# Mutating a minibinder against the exodeoxyribonuclease 7 small subunit

The target is the exodeoxyribonuclease 7 small subunit from a Clostridiales bacterium.

Target sequence: MAEKRKKEPEKMTFEEASARLEEIVNTLETGAEPLDKMLALYEEGTALLRRANALLSDAEARVQKVTPEGETVPFEG

Starting binder sequence: SSSRELERRLELIKKLKERARAGLDNALEIPRELKREERREQGRRDRRRRRRRDDDDRRKQPKREQLIQAFTKALKEALKLLKEFAKKL

Co-folded model of the target and the binder:
């Protein structure tokens, strides 16, 4: 139980996905890992990119639905 | 006015989303090339039995590093674009 495993992308925040992506990029830049491990990091990286993109698309859709009902949705600019 | 600023913001968000999508598509293509290079790398280890002067072996000697660098660059660009997109939300 106290095991640190890769968090499911569906449960990551944008910040968490971004931080993991940066870690993956740094690891890939060293080139020290075997190719199999680098391919696994690539696959994880693409899953994280898809998660981050989905989060932003969802947020973008909320912004597009700004209604004249007034301040229905607060957002960080 | 507020209406004009909102329209401008939506335009920026749309542009950033399109850039992020392009970066994502690029990053998804590169793992296939890396898998092909892995198979060629394994074939090179066995080439004692058979040495050939083919382009795959010689022209592609730096290809693994080039693909890794290209993928790393694509990931960095996609991440940068996604972060900019998030800031504009």
């Amino acid at each position: 139980m106290a095991e640190k495993r890769k968090k499911e992308p569906e449960k990551m925040t944008f910040e968490e996905a971004s931080a993991r992506l940066e870690e993956i990029v740094n690891t890939l830049e060293t080139g020290a890992e075997p190719l199999d491990k680098m391919l696994a990091l690539y696959e994880e990286g693409t899953a994280l990119l898809r998660r981050a993109n989905a989060l932003l698309s969802d947020a973008e859709a909320r912004v597009q639905k700004v209604t004249p009902e007034g301040e229905t949705v607060p957002f960080e600019g | 006015s507020s209406s004009r600023e909102l329209e401008r913001r939506l335009e920026l968000i749309k542009k950033l989303k399109e850039r992020a999508r392009a970066g994502l598509d690029n990053a998804l293509e590169i793992p296939r090339e890396l898998k092909r290079e892995e198979r060629r790398e394994q074939g090179r280890r066995d080439r004692r039995r058979r040495r050939r002067r083919d382009d795959d072996d010689r022209r592609k000697q730096p290809k693994r590093e080039q693909l890794i660098q290209a993928f790393t660059k694509a990931l960095k660009e996609a991440l940068k674009l996604l972060k900019e997109f998030a800031k504009k939300l």

All structures and effects on binding described here are computed predictions, not measurements.

## Trial 1: E38D+L82I

E38D shortens an acidic side chain in the binder's first helix, and L82I moves a hydrophobic branch closer to the backbone in its second. The starting binder cannot be placed reliably on the target, so neither old residue has assignable contacts. The pair ranks about the same. Placement is still uncertain, and the starting sequence remains the working design.

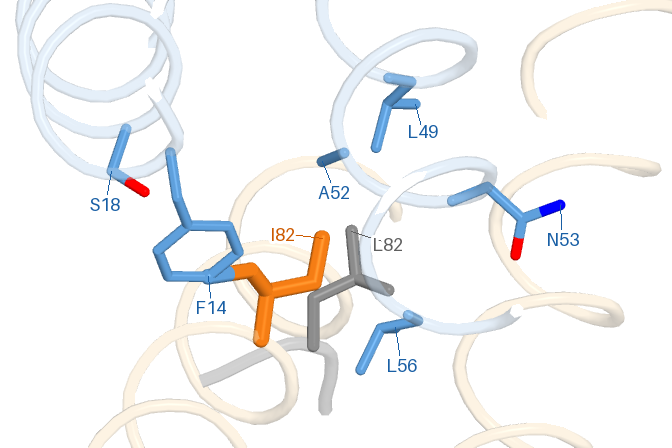
L82I is shown near target Phe14, Leu49 and Leu56, with the old side chain gray, the new one orange and target residues blue. Each close-up shows one of several predicted models, with close polar atoms joined by dashes; the discussion ignores those that don't recur across predictions.

## Trial 2: I68V

Binder Ile68, in helix 2 and without a defined partner, loses one carbon to become valine. Predicted binding is essentially unchanged, and the mutation is dropped. Both residues are hydrophobic and branched at the β-carbon, so the change may be too modest to establish an interface.

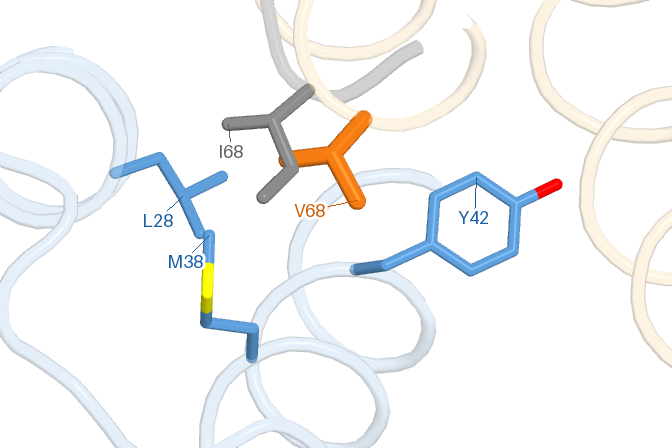
I68V is shown with target Leu28, Met38 and Tyr42.

## Trial 3: R9P

Proline replaces binder Arg9, which has no established contact, early in helix 1. The variant ranks level with the working design and is not kept. Proline usually disrupts a helix, but such a cost may be hard to see in a binder that has no settled position.

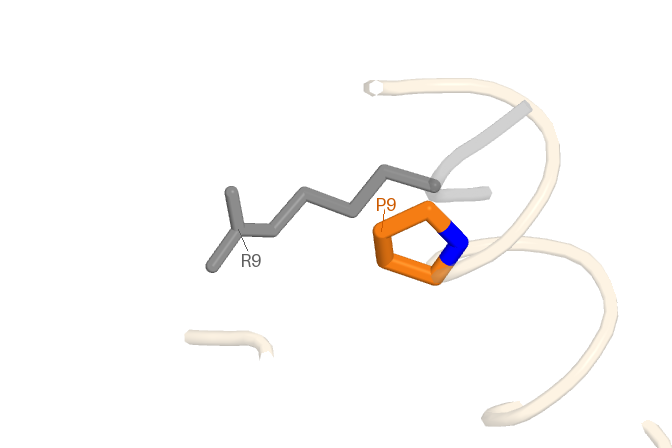
R9P is shown with the old binder laid onto the new pose and no target residue near enough to draw.

## Trial 4: L10S+K35V+L79E+L89F

Binder Leu10 in helix 1 becomes polar and Leu79 in helix 2 becomes acidic, while Lys35 in helix 1 loses its charge and the terminal Leu89 turns aromatic. None has a known partner. The combination is predicted to impair binding and is discarded. No reliable contacts emerge to explain this, though replacing two helical leucines could weaken hydrophobic packing.

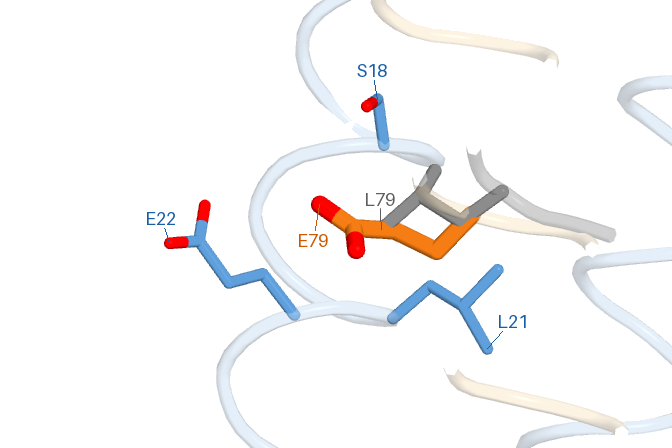
L79E is shown beside target Ser18, Leu21 and Glu22.

## Trial 5: I30E+L34F

In binder helix 1, Ile30 becomes acidic and Leu34, one turn along, becomes aromatic. What either originally touches is unresolved. The ranking hardly moves. The complex remains ill defined, and the working design stands.

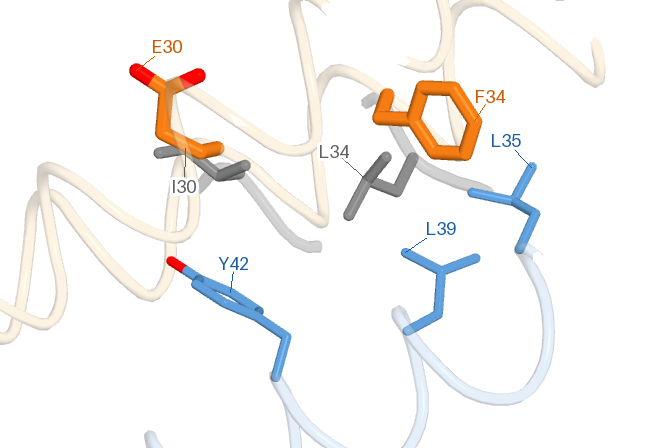
L34F and I30E are shown with target Leu35, Leu39 and Tyr42, the old binder superimposed on the new pose.

## Trial 6: R9E+K35R+L82F+F85M

Binder helix 1 has its charge reversed at Arg9 and preserved at Lys35, while helix 2 gains a ring at Leu82 and loses one at Phe85. The old residues have no dependable contacts. Together the mutations leave predicted binding about where it was. They yield no clear docking arrangement, and none is retained.

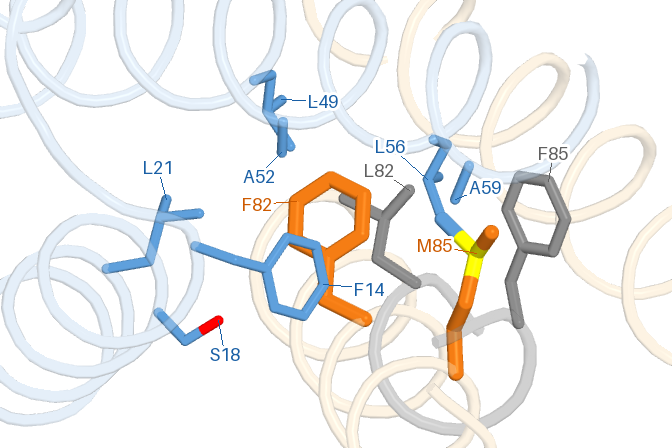
L82F and F85M are shown among target Phe14, Leu21, Leu49 and Leu56.

## Trial 7: K17A+A78G

Two binder residues without assigned partners are trimmed: Lys17 in helix 1 to alanine, and Ala78 in helix 2 to glycine. This variant ranks much like the working design and is set aside. With its position on the target unresolved, the result says little about what either side chain could contribute.

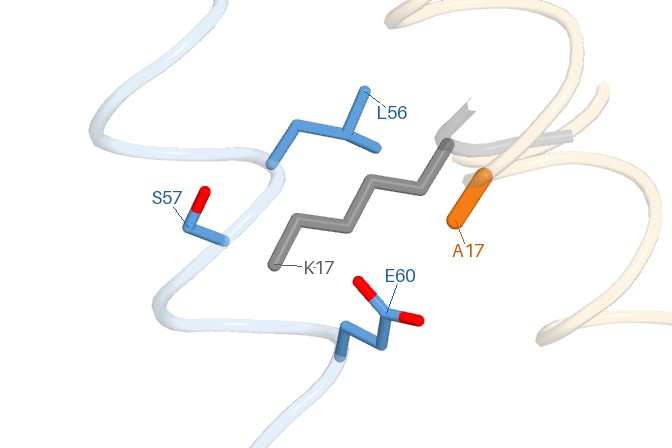
K17A is shown near target Leu56, Ser57 and Glu60.

## Trial 8: A86I

Near the end of binder helix 2, Ala86, whose target neighbors are uncertain, grows into isoleucine. No appreciable change in binding is predicted, so alanine stays. Extra hydrophobic bulk here is apparently not enough to fix the binder in place.

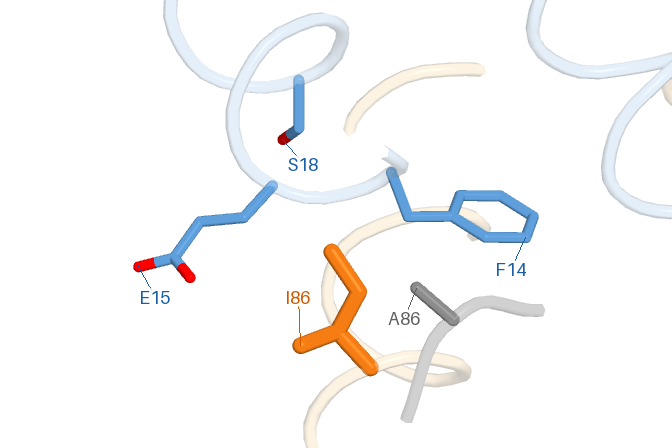
A86I is shown with target Phe14, Glu15 and Ser18, the old binder overlaid on the new pose.

## Trial 9: P31A+K35S+F71K+L89M

Small residues replace binder Pro31 and Lys35 in helix 1, lysine replaces Phe71 in helix 2, and methionine replaces the terminal Leu89. No contacts can be assigned to the originals. The variant ranks worse and is dropped. It too lacks a dependable placement, so the cause is unclear, although trading an aromatic ring for a charge at position 71 may cost packing.

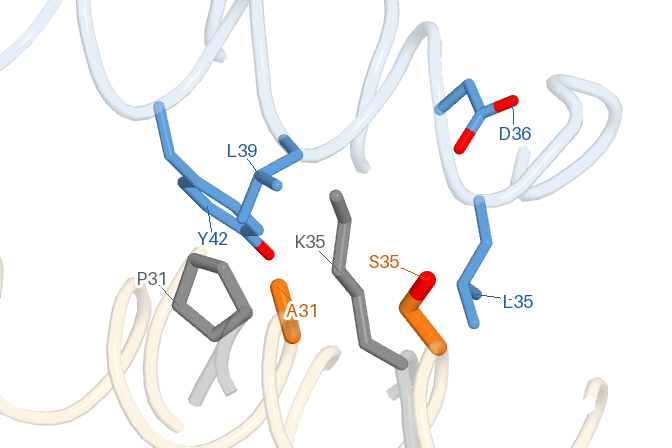
P31A and K35S are shown with target Leu35, Asp36, Leu39 and Tyr42, the old binder laid onto the new pose.

## Trial 10: R4G+R9K+F71L+K83Q

The binder loses positive charges at Arg4 in helix 1 and Lys83 in helix 2, exchanges Arg9 for lysine, and takes a smaller hydrophobic residue at Phe71. None of these has a defined target partner. Predicted binding is neither improved nor impaired to any clear degree. The interface stays undetermined, and the starting sequence is still the working design.

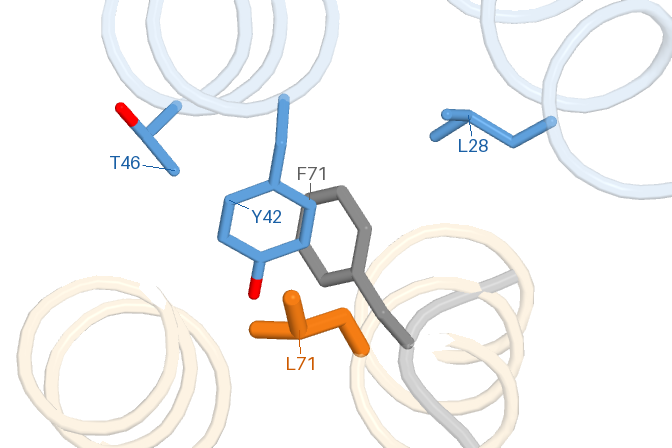
F71L is shown with target Leu28, Tyr42 and Thr46.

## Trial 11: P31L+E38V

Binder Pro31 and Glu38, two turns apart in helix 1 and without established contacts, become leucine and valine. The pair ranks better and becomes the working design.

The binder now takes a defined position. Its Leu31 lies against target Tyr42 and Glu43, and its Val38 meets target Leu35 and Leu39. Residues seven apart share a helical face, so the mutations plausibly build a nonpolar strip that matches the target's leucines and tyrosine ring. Removing proline may also steady the helix. This trial does not separate the two contributions.

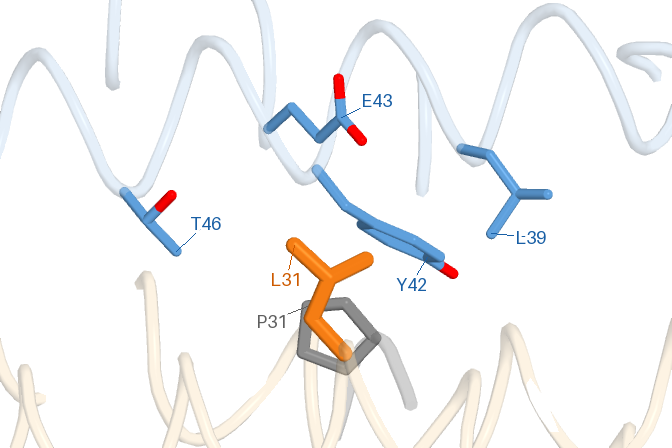
P31L is shown with target Leu39, Tyr42, Glu43 and Thr46.

## Trial 12: S2F+I13N+T72F+A86W

In binder helix 1, Ser2 makes no lasting contact and Ile13 rests on target Glu60. In helix 2, Thr72 touches target Glu29 and Ala86 touches target Phe14. The four replacements are predicted to impair binding and are not kept. The binder loses its defined placement. Large rings at positions 72 and 86 may crowd sites that suit smaller residues, and Asn13 gives up nonpolar surface, but no single mutation can be blamed.

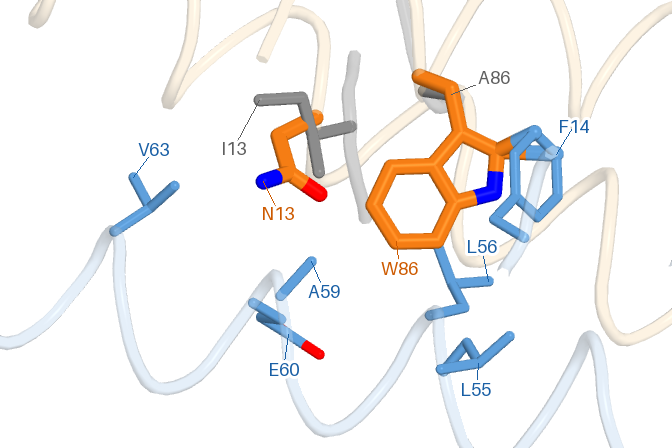
A86W and I13N are shown near target Phe14, Leu56, Glu60 and Val63.

## Trial 13: R21K+F85L

Binder Arg21 in helix 1, which only grazes target Asn53, becomes lysine. Binder Phe85 in helix 2, which lies on target Leu56, becomes leucine. The ranking is about the same, and the working design is unchanged. Lys21 has no persistent target contact, while Leu85 still meets Leu56, suggesting that this contact does not require an aromatic ring.

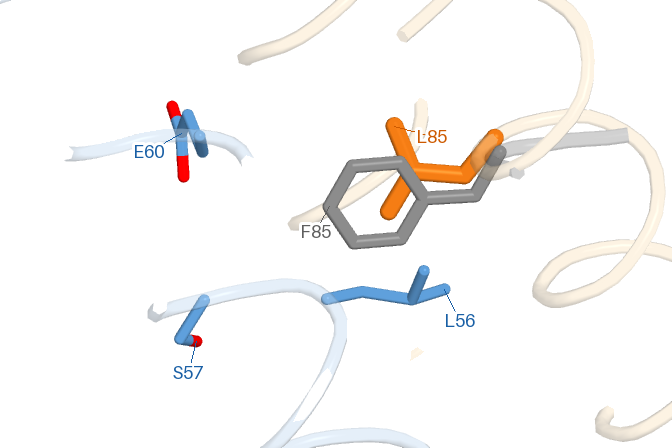
F85L is shown beside target Leu56, Ser57 and Glu60.

## Trial 14: L31T

Threonine replaces binder Leu31, the helix 1 residue lying against target Tyr42 and Glu43. This mutation ranks worse, so leucine stays. The variant can no longer be placed with confidence. Threonine is shorter, more polar and less favorable in a helix, and probably covers the tyrosine ring poorly. Because the change is made alone, it supports a role for Leu31 itself in holding the modelled interface together.

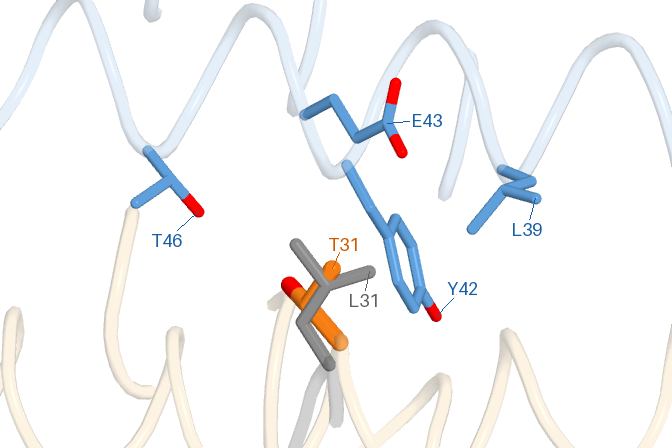
L31T is shown with target Leu39, Tyr42, Glu43 and Thr46.

## Trial 15: L75E

Binder Leu75 in helix 2 sits among target Leu21, Val25, Gly45 and Leu49. Changing it to glutamate is predicted to impair binding, and the mutation is discarded. The docking arrangement again becomes uncertain. The likely reason is that a carboxylate would have to shed water to enter this nonpolar patch, with no positive partner to compensate.

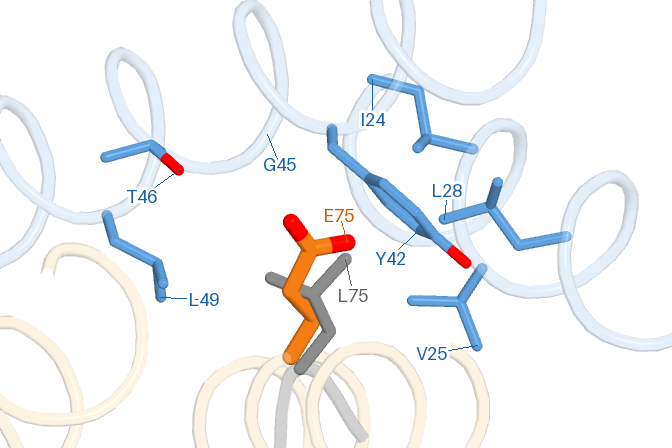
L75E is shown among target Val25, Leu28, Tyr42, Gly45 and Leu49.

## Trial 16: L24I

Binder Leu24 in helix 1, in contact with target Thr46, Leu49 and Arg50, becomes its isomer isoleucine. The variant ranks better and is carried forward. Ile24 keeps target Leu49 and exchanges the other contacts for target Asn53, while binder Leu82 in helix 2 now also reaches Leu49. Moving the branch may let both helices close more snugly around that target leucine.

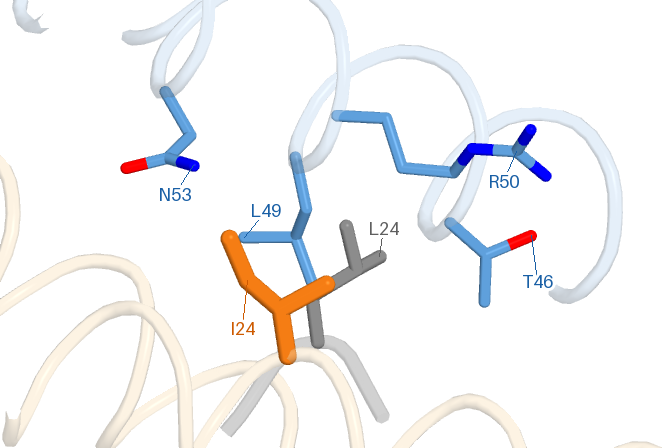
L24I is shown with target Thr46, Leu49, Arg50 and Asn53.

## Trial 17: I68M

Methionine replaces binder Ile68, which presses on target Met38 and Tyr42 from helix 2. The mutation is predicted to improve binding greatly and joins the working design.

Met68 retains those partners and extends to target Leu35. Its longer, flexible, unbranched chain probably follows this hydrophobic surface farther than isoleucine can. The shorter valine in trial 2 offers no such reach, though that neutral result comes from a binder with no defined placement and is only a loose comparison.

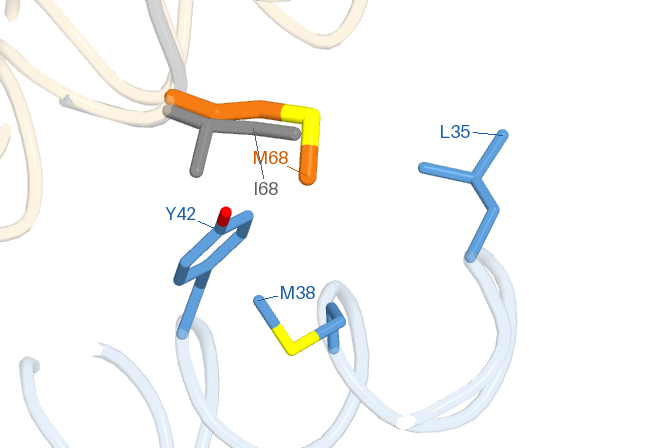
I68M is shown with target Leu35, Met38 and Tyr42.

## Trial 18: K17R+D25E+F71V+L75I

In binder helix 1, Lys17 forms a salt bridge with target Glu60, and Asp25 has no steady partner. In helix 2, Phe71 touches target Leu28, Tyr42 and Thr46, and Leu75 touches target Leu21, Val25, Gly45 and Leu49. Each mutation preserves charge or hydrophobic character. The set ranks better and is adopted.

Binder Arg17 keeps the salt bridge and also lies against Glu60, while Glu25 finds no lasting contact. The smaller Val71 retains only target Tyr42, and Ile75 now meets target Tyr42, Thr46 and Leu49. Elsewhere, binder Met68 gains a backbone hydrogen bond to Tyr42, and binder Lys76 comes against target Glu29. Less bulk at position 71 may let helix 2 reseat around the tyrosine, but the gain cannot be assigned to any one mutation.

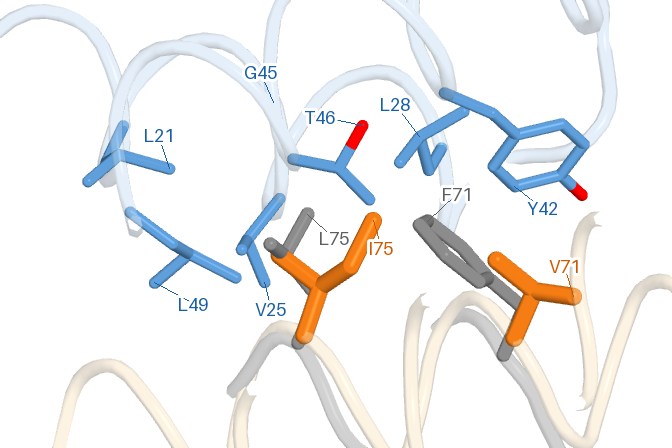
L75I and F71V are shown among target Val25, Leu28, Tyr42, Thr46 and Leu49.

## The resulting design

The best design carries K17R+L24I+D25E+P31L+E38V+I68M+F71V+L75I. It ranks far better than the start and has a confidently predicted interface.

Final binder sequence: SSSRELERRLELIKKLRERARAGIENALEILRELKREVRREQGRRDRRRRRRRDDDDRRKQPKREQLMQAVTKAIKEALKLLKEFAKKL

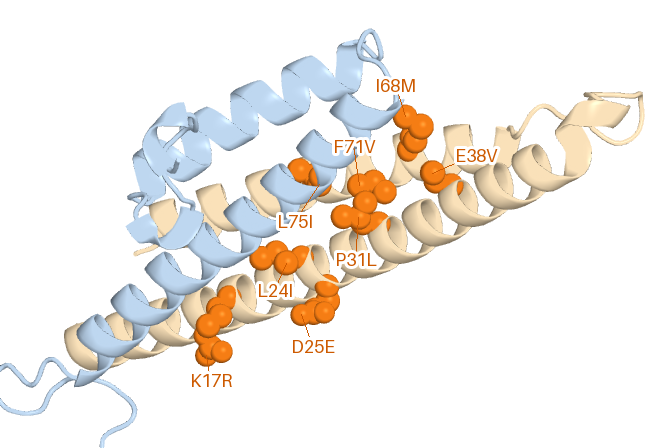
The whole final complex is shown with the target pale blue, the binder pale orange and the side chains that differ from the start as orange spheres.

## What this target wants from a binder

The predictions favor two helices that cover the target's hydrophobic face, particularly around Tyr42 and Leu49. Single mutations give the clearest guidance: leucine at binder position 31 against target Tyr42, a long, flexible methionine at 68 spanning target Leu35, Met38 and Tyr42, and isoleucine at 24 beside target Leu49. Binder position 75 is best kept aliphatic. Valines at 38 and 71 fit the same surface, though each is supported only in combination. Farther along, binder Leu82, Phe85, Ala86 and Leu89 gather around target Leu56.

The modelled interface also pairs basic binder residues with target acids: Arg17 with Glu60, Lys35 with Glu43, Lys76 with Glu29 and Lys83 with Glu22. Binder Thr72 adds a hydrogen bond to target Tyr42. None of these polar interactions is tested alone.

The predictions disfavor a buried acid at binder position 75 and a short polar residue such as threonine at 31. With less certainty, since other mutations accompany them, they also argue against charges at 71 and 79, a polar residue at 13, and bulky rings at 72 and 86.